Engineer: How can a small helical protein grip a surface where leucines and alanines lie among charged side chains? The target is an HTH hxlR-type domain-containing protein from Pseudonocardiaceae, and the binder is a 63-residue minibinder.

Target: MGVTLSDESLPYRHGIHEAMGALSGQWVTAVLASLTARPMTYSKLLEHINRTEERLGWVTHERPLRQKVLTDTLHRMQRDGLVVKIDRPSTFGSTWYQLTPMGRSLLRALLPLAKWAEDHRGELSRARAAHAAGKPADGVSPDSR

Starting binder: MSFPAELKRAVERAMRSIERELRSSGISPEARRQLEKLLEMLTRLYAYLEEVEREERERRRRQ

Predicted starting complex, target first:
């Protein structure tokens, strides 16, 4: 078969791992969140992200987002279909970025995950502890197939 | 409700649930690591959505 994951028959588990990877540990989530209300210029986007990181106290990121890093991030996000450049006639040389429907959909996909975590508070940890002790889990999982 | 506001509320509820789970006994080391990574991501997402909402409130006041 050549499949590296035993979950090849469960495509939504694979998709969940890819979505979590795309949203974690990188500037991708910062860009997506910053664009939730309206398009932004490149410079406004950079300023918005760094201002937010200042409010967070730079706990997770060791240094400000630099232009090269933002440019590289936006290029990857454009390639992945999460953002687009748009032309606006009102600004000289400014490049505007906007979420695509896929980008909005990716953020919206967090809502079921957040609701699932809230609905199953404590159960995930207890199910794993019960598995380690040889006890069956009590919950119903839609992905038990 | 606006998209950033809707998302922020869902994120906040998930963050509180994860924080409670991290304080519980019996959590495996691997589950703890995954929940901590998720909590970090959600905390950052919450902060960005807060800033977006602040900017949107400012724009409405100027209208």
């Amino acid at each position: 078969m050549g499949v590296t994951l035993s979950d090849e028959s469960l495509p939504y588990r694979h998709g969940i791992h890819e979505a979590m990877g795309a949203l974690s540990g990188q500037w991708v989530t910062a860009v997506l969140a910053s664009l939730t209300a309206r398009p932004m210029t490149y410079s406004k986007l950079l300023e918005h992200i760094n201002r937010t990181e200042e409010r967070l106290g730079w706990v997770t990121h060791e240094r400000p987002l630099r232009q090269k890093v933002l440019t590289d991030t936006l290029h990857r996000m454009q390639r992945d279909g999460l953002v687009v450049k748009i032309d606006r006639p009102s600004t000289f040389g400014s490049t505007w970025y906007q979420l695509t429907p896929m980008g909005r959909s990716l953020l919206r996909a967090l809502l079921p995950l957040a609701k699932w975590a809230e609905d199953h508070r404590g159960e995930l940890s207890r199910a794993r502890a019960a598995h380690a002790a040889g006890k069956p889990a009590d919950g119903v999982s839609p992905d038990s197939r | 409700m606006s998209f950033p506001a809707e998302l922020k509320r869902a994120v906040e509820r998930a963050m509180r649930s994860i924080e409670r789970e991290l304080r519980s006994s019996g959590i495996s080391p691997e589950a703890r690591r995954q929940l901590e990574k998720l909590l970090e991501m959600l905390t950052r997402l919450y902060a960005y959505l807060e800033e977006v909402e602040r900017e949107e409130r400012e724009r409405r006041r100027r209208q």

Analyst: The structures here are computed, and every binding effect is a prediction drawn from them, with nothing measured. Each variant is built on and compared with the reference, the best design so far.

Engineer: Assess whether S17A, in the binder's first helix, damages binding.

Analyst: It doesn't; predicted binding is stable. Ser17 hydrogen-bonds to the backbone of target Ala117 and touches Glu118, while alanine simply rests against Ala117. That bond seems dispensable, but the change isn't kept.

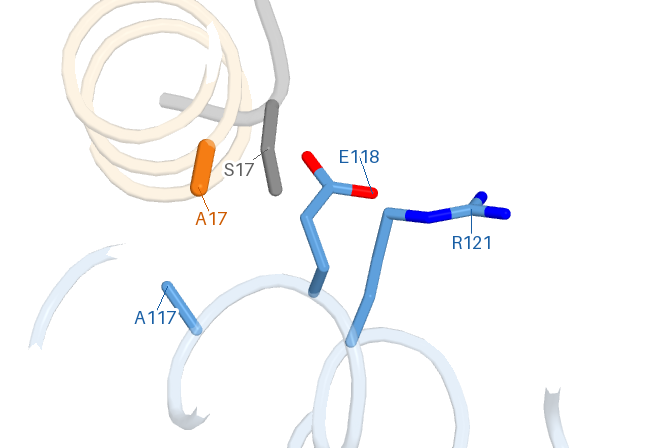
S17A near target Ala117 and Glu118, with the old side chain gray, the new one orange and target residues blue. Only one of the repeated predictions is pictured each time, with dashes for its possible hydrogen bonds; only those that persist from model to model count as bonds in the text.

Engineer: Does E21V, a turn further along, improve binding?

Analyst: Yes, in the prediction. Glutamate only grazes target Arg121, Leu124 and Ser125, whereas valine settles against Arg121, probably using the hydrocarbon stretch of that side chain. This variant becomes the reference.

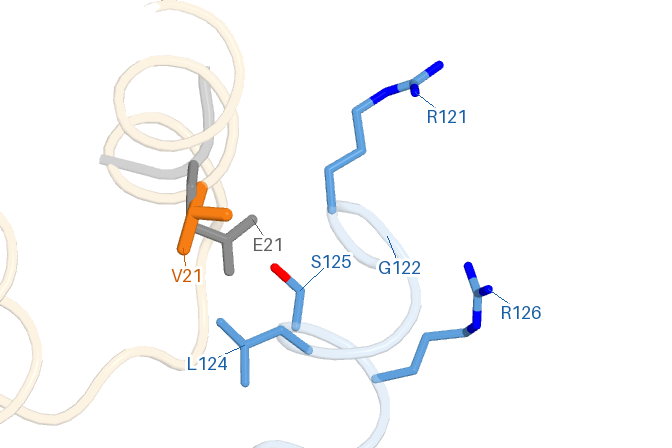
E21V near target Arg121, Leu124 and Ser125.

Engineer: How would S17A with Y48H, in the second helix, change engagement with the target?

Analyst: They weaken predicted engagement and are dropped. Histidine keeps tyrosine's hydrogen bond to target Glu53 but loses contact with Ala33. Since S17A was neutral earlier, the smaller ring is the likelier cause.

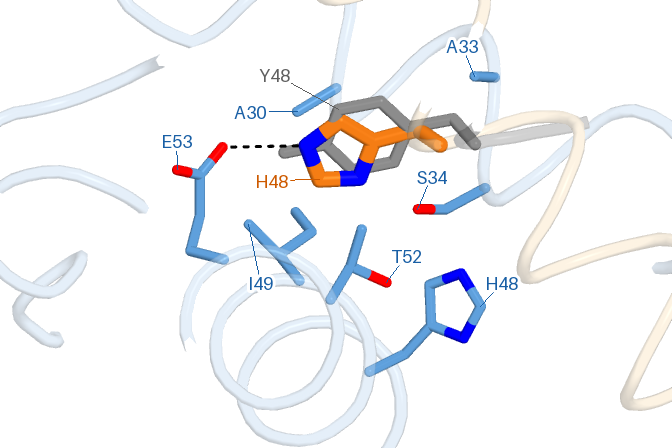
Y48H near target Ala30, Ala33 and Glu53.

Engineer: Is the effect of L7M, E56K and R59G on affinity positive, negative, or null?

Analyst: Negative, as computed, and the variant can't be placed reliably. In the reference, which stands, binder Leu7 meets target Leu107, and binder Glu56 and Arg59 lie against target Arg38. Lysine would replace the Glu56 salt bridge with repulsion, though no change is isolated.

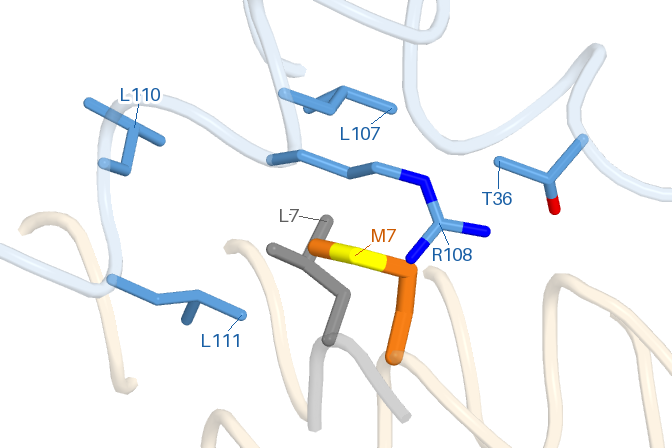
L7M near target Leu107 and Leu111.

Engineer: What is your best estimate: do P4H and E56D strengthen, weaken or preserve binding?

Analyst: They preserve it, by this estimate. Near the binder's start, His4 keeps proline's contact with target Ala37 but loses Thr36. The shorter Asp56 leaves target Ala37 yet still pairs with Arg38, which may be enough. Neither is kept.

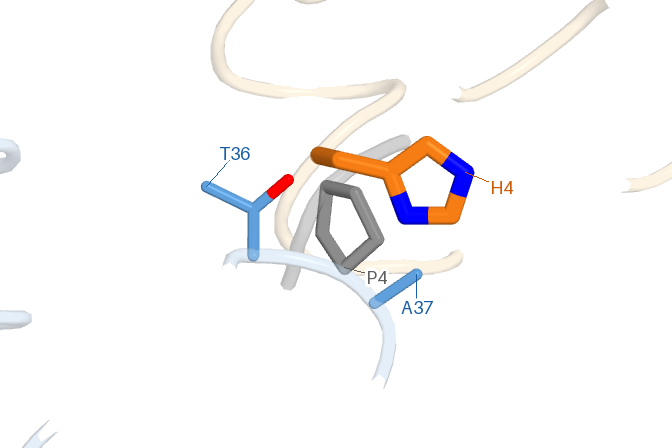
P4H beside target Thr36 and Ala37.

Engineer: Assess whether S17H with L38F damages binding.

Analyst: It doesn't; predicted binding improves, and both enter the reference. His17 extends beyond serine's reach to target Ala114 and Lys115, and hydrogen-bonds to Glu118. On the second helix, Phe38 meets target Leu113 and Ala114, where leucine had no lasting contact. Both plausibly fill empty space, so neither gets sole credit.

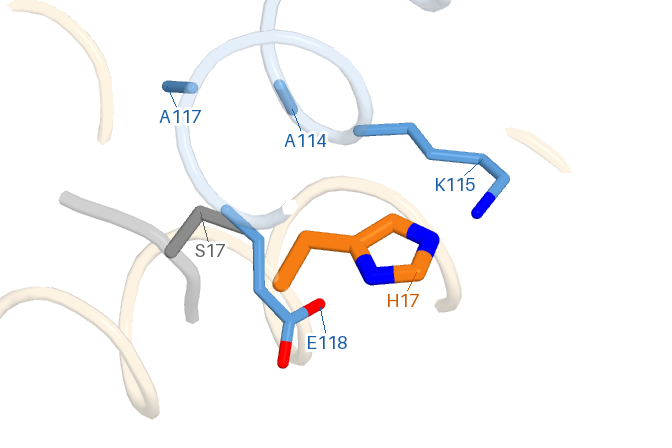
S17H near target Ala114, Lys115 and Glu118.

Engineer: Do L42M, A47L and V52G, all in the second helix, improve binding?

Analyst: No, predicted binding is far worse, with no dependable placement, so they are discarded. In the reference, Leu42 skims target Leu111, Ala47 meets target Leu56, and Val52 covers target Ser34 and Ala37. Leucine may crowd its site, while glycine removes packing and tends to loosen helices.

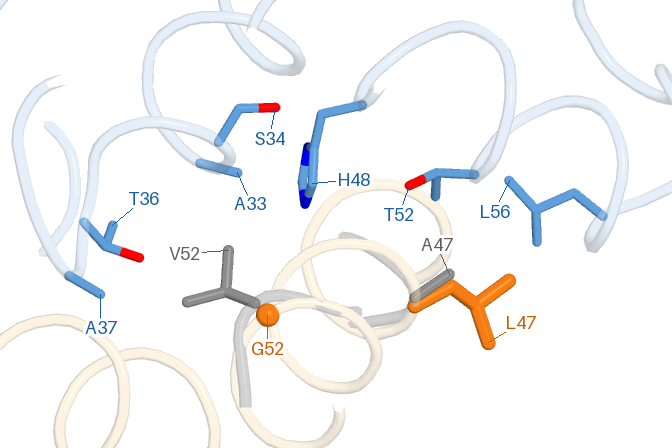
A47L and V52G near target Ser34, Ala37 and Leu56, with the variant laid onto the earlier design's pose.

Engineer: How would Y48H alone change engagement?

Analyst: It greatly weakens modelled engagement, leaving no trustworthy bound arrangement. Binder Tyr48 lies among target Ala30, Ala33, Ile49 and Thr52 and hydrogen-bonds to Glu53. This reference apparently depends on that large ring, so tyrosine stays.

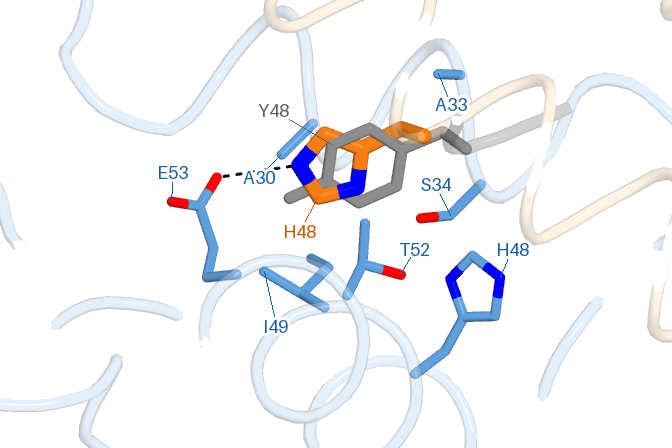
Y48H near target Ala33, Ile49, Thr52 and Glu53.

Engineer: Is the effect of A10N, I27L and A31Y on affinity positive, negative, or null?

Analyst: Positive, as predicted, and all are carried forward. Tyr31, early in the second helix, reaches target Leu124, which alanine did not. Asn10 firms up a marginal contact with target Leu111, while binder loop position 27 has no steady contact either way. Covering those leucines may explain the gain.

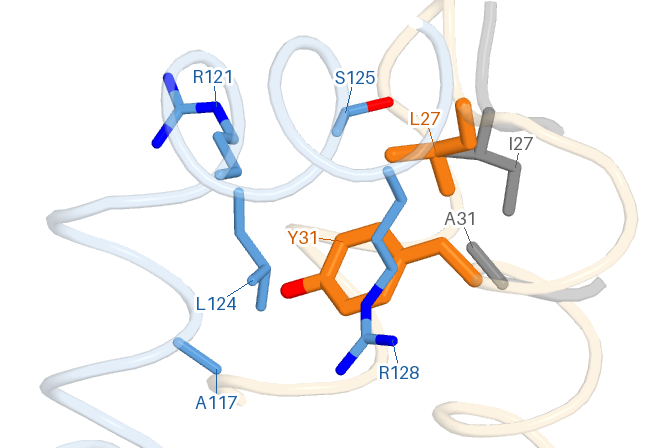
A31Y and I27L near target Leu124, Ser125 and Arg128.

Engineer: Would you estimate that E51I, in the second helix, strengthens, weakens or preserves binding?

Analyst: Strengthens, by this estimate, giving a new reference. Glutamate touches target Thr52 and forms a salt bridge with Arg55. Isoleucine lies against both and adds Leu56, while binder Glu55 takes over the bridge. The binder seems to gain nonpolar contact without sacrificing the charge pairing.

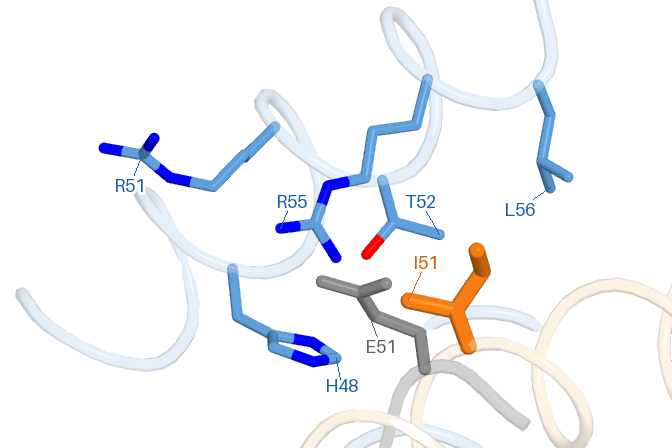
E51I near target Thr52, Arg55 and Leu56.

Engineer: Assess whether L7F, I51V and E55R damage binding.

Analyst: They do; predicted binding suffers badly, and the reference stands. Phe7 spreads from target Leu107 to Thr36, Arg104 and Arg108, apparently displacing binder Phe3. Val51 loses target Arg55 and Leu56, and arginine at binder position 55 forfeits the salt bridge. Any of these could contribute.

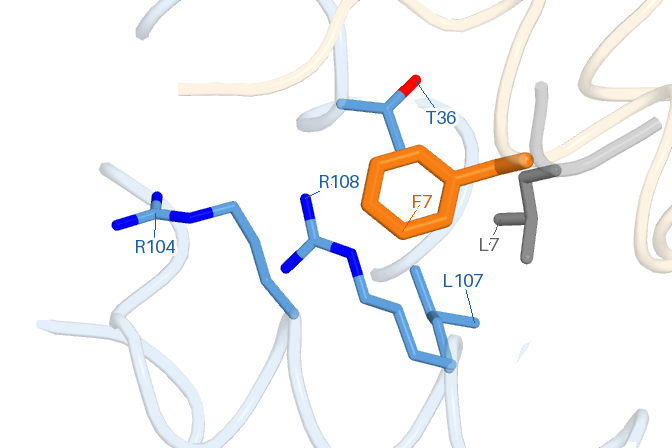
L7F near target Thr36, Arg104, Leu107 and Arg108.

Engineer: Do H17A, Y46H and I51E improve binding?

Analyst: No, they make predicted binding far worse and are rejected. Ala17 loses target Ala114, Lys115 and the hydrogen bond to Glu118. Binder Glu51 pairs with target Arg51 and Arg55 but leaves Thr52 and Leu56. Binder position 46 makes no steady contact either way. The added salt bridges evidently can't offset the combined losses.

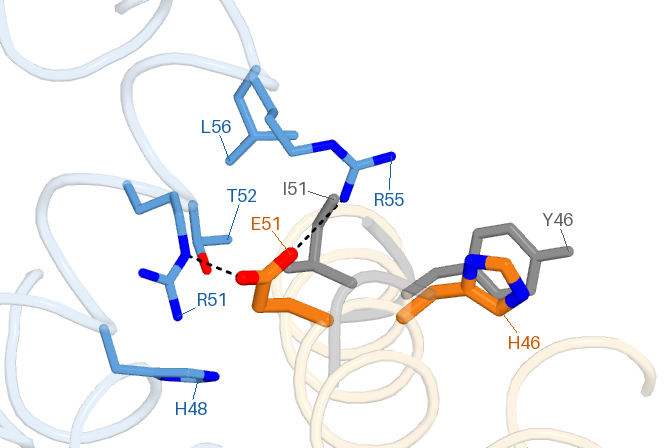
I51E and Y46H with target Arg51, Thr52, Arg55 and Leu56.

Engineer: How would H17A, V21E and L27I change engagement?

Analyst: They sharply weaken predicted engagement, so none is kept. Ala17 again retains only target Glu118. Glu21 gains a hydrogen bond to target Ser125 but gives up valine's contacts with Ala117 and Glu118, and binder Ile27 merely brushes Ser125. Thinner packing along this target helix is a likely cause.

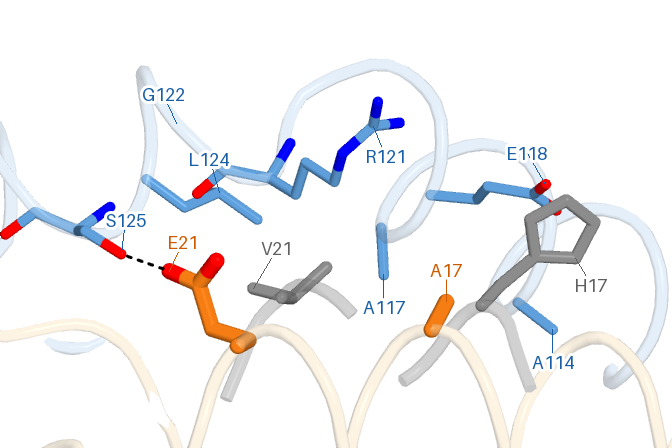
V21E and H17A near target Ala117, Glu118, Arg121 and Ser125.

Engineer: Is the effect of S24D, in the binder's loop, on affinity positive, negative, or null?

Analyst: Null, as computed. Serine hardly reaches target Arg121, whereas aspartate forms a salt bridge with it. The cost of taking water from both charges may cancel their attraction. Serine stays.

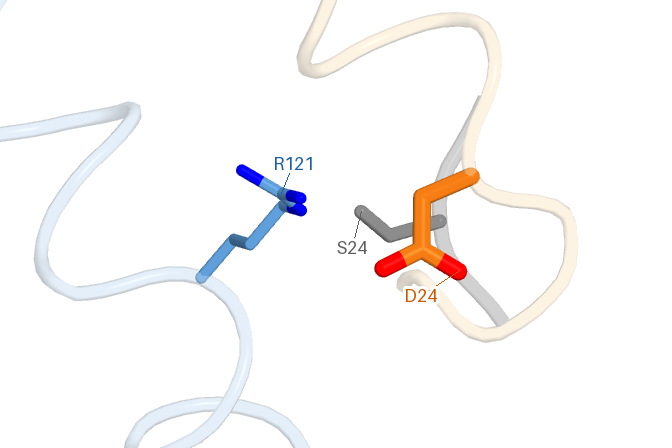
S24D beside target Arg121.

Engineer: Could you estimate whether A14G, H17A and Y48H strengthen, weaken or preserve binding?

Analyst: They weaken it greatly, by this estimate, and are dropped. Gly14 nearly loses target Leu111, Ala17 loses its hydrogen bond to target Glu118, and binder His48 lets go of target Ala33, Leu56 and Trp58. Shrinking side chains on both helices probably removes too much support, and glycine may also destabilize the first helix.

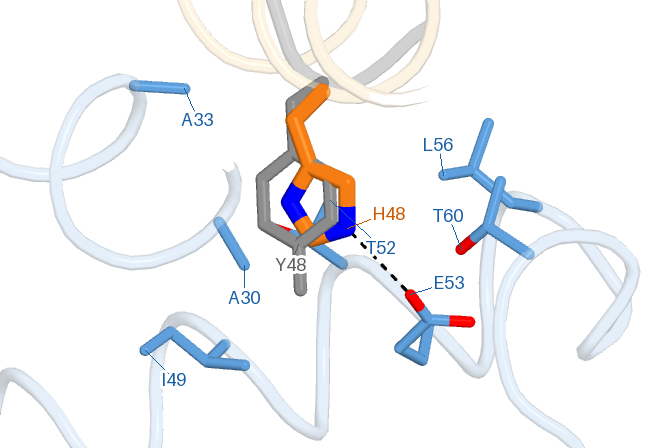
Y48H near target Ala33, Glu53 and Leu56.

Engineer: Assess whether Y48H alone damages binding in the current reference.

Analyst: It doesn't; predicted binding is stable, though the change isn't adopted. Histidine loses target Ala33 and Trp58 but keeps Ala30, Thr52, Leu56 and the bond to Glu53. The same change was very costly earlier, so the changes adopted since, perhaps neighboring binder Ile51, seem to reduce dependence on tyrosine.

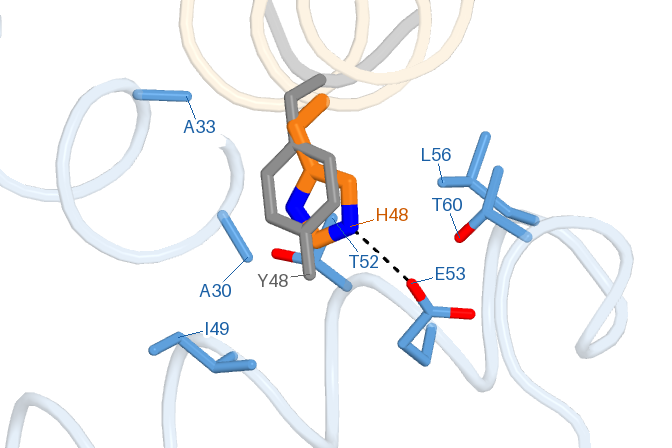
Y48H near target Ala30, Thr52, Glu53 and Leu56.

Engineer: Does Y48H with R54A improve binding?

Analyst: No, it's roughly neutral in the prediction, and the reference stands. Histidine makes the same contacts as it does alone. Binder position 54, on the second helix, has no lasting target contact as arginine or alanine, which fits its apparent tolerance.

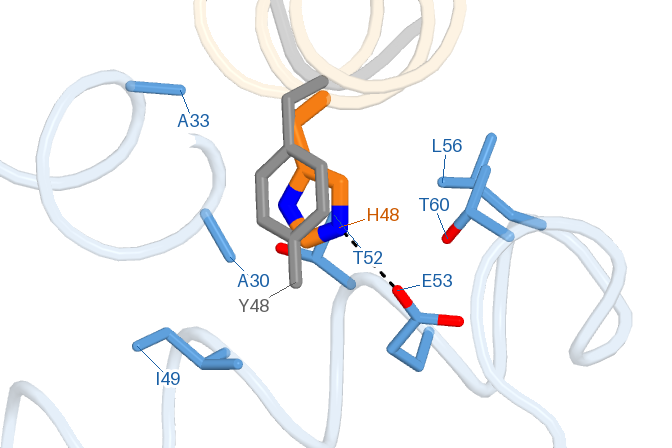
Y48H near target Thr52, Glu53, Leu56 and Thr60.

Engineer: How would L42Y, in the second helix, change engagement?

Analyst: It severely weakens modelled engagement and is rejected. Tyrosine keeps leucine's contact with target Leu110 and adds a hydrogen bond to its backbone, but binder Phe38 loses its hold on Leu110. The bulky ring may disrupt neighboring packing, though the contacts alone don't explain so large a drop.

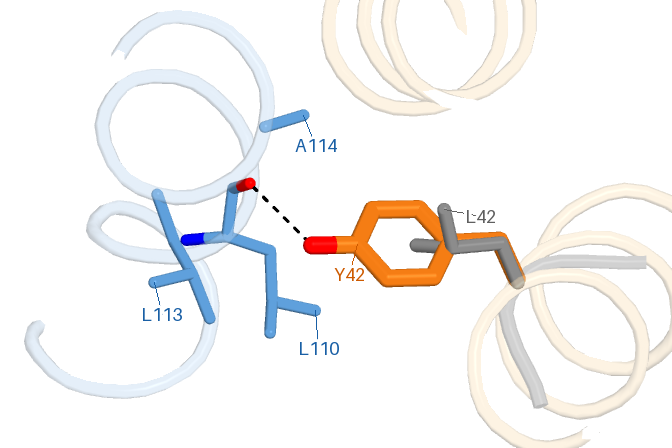
L42Y near target Leu110, Leu113 and Ala114.

Engineer: Which design is best overall?

Analyst: The one carrying A10N, S17H, E21V, I27L, A31Y, L38F and E51I. It is predicted to bind far better than the start, with a confidently modelled interface.

Final binder: MSFPAELKRNVERAMRHIERVLRSSGLSPEYRRQLEKFLEMLTRLYAYLEIVEREERERRRRQ

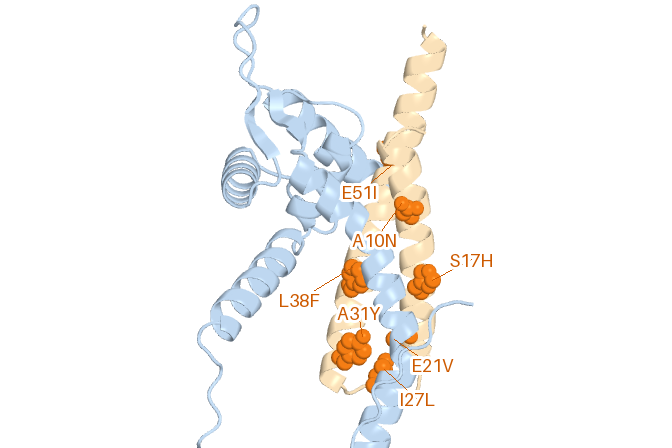
The final complex, with the target pale blue, the binder pale orange and side chains that differ from the start as orange spheres.

Engineer: What does this target want from a binder?

Analyst: The predictions favor closely fitted, mostly nonpolar contact along the target helix running from Leu107 to Leu124. On the binder's first helix, that means aromatic Phe3, aliphatic Leu7 and Val21, small Ala14, and His17, which both packs and hydrogen-bonds to target Glu118. The second helix adds the rings of Tyr31 and Phe38, with leucine at 42.

Around target Thr52 and Leu56, they favor hydrophobic Ile51 on the binder and a ring at 48 that hydrogen-bonds to target Glu53, tyrosine being more dependable than histidine. Acidic side chains at binder positions 55 and 56 complement target Arg55 and Arg38. Only Val21 and Ile51 show predicted gains as single changes; the other gains come in groups.

The predictions argue against tyrosine at 42 and, less certainly because the changes came together, against extra bulk at 7 or 47, glycine in the contact helices, reversed charges at 55 or 56, and shrinking several contact residues at once. They give no reason to trade good packing for an extra salt bridge or hydrogen bond.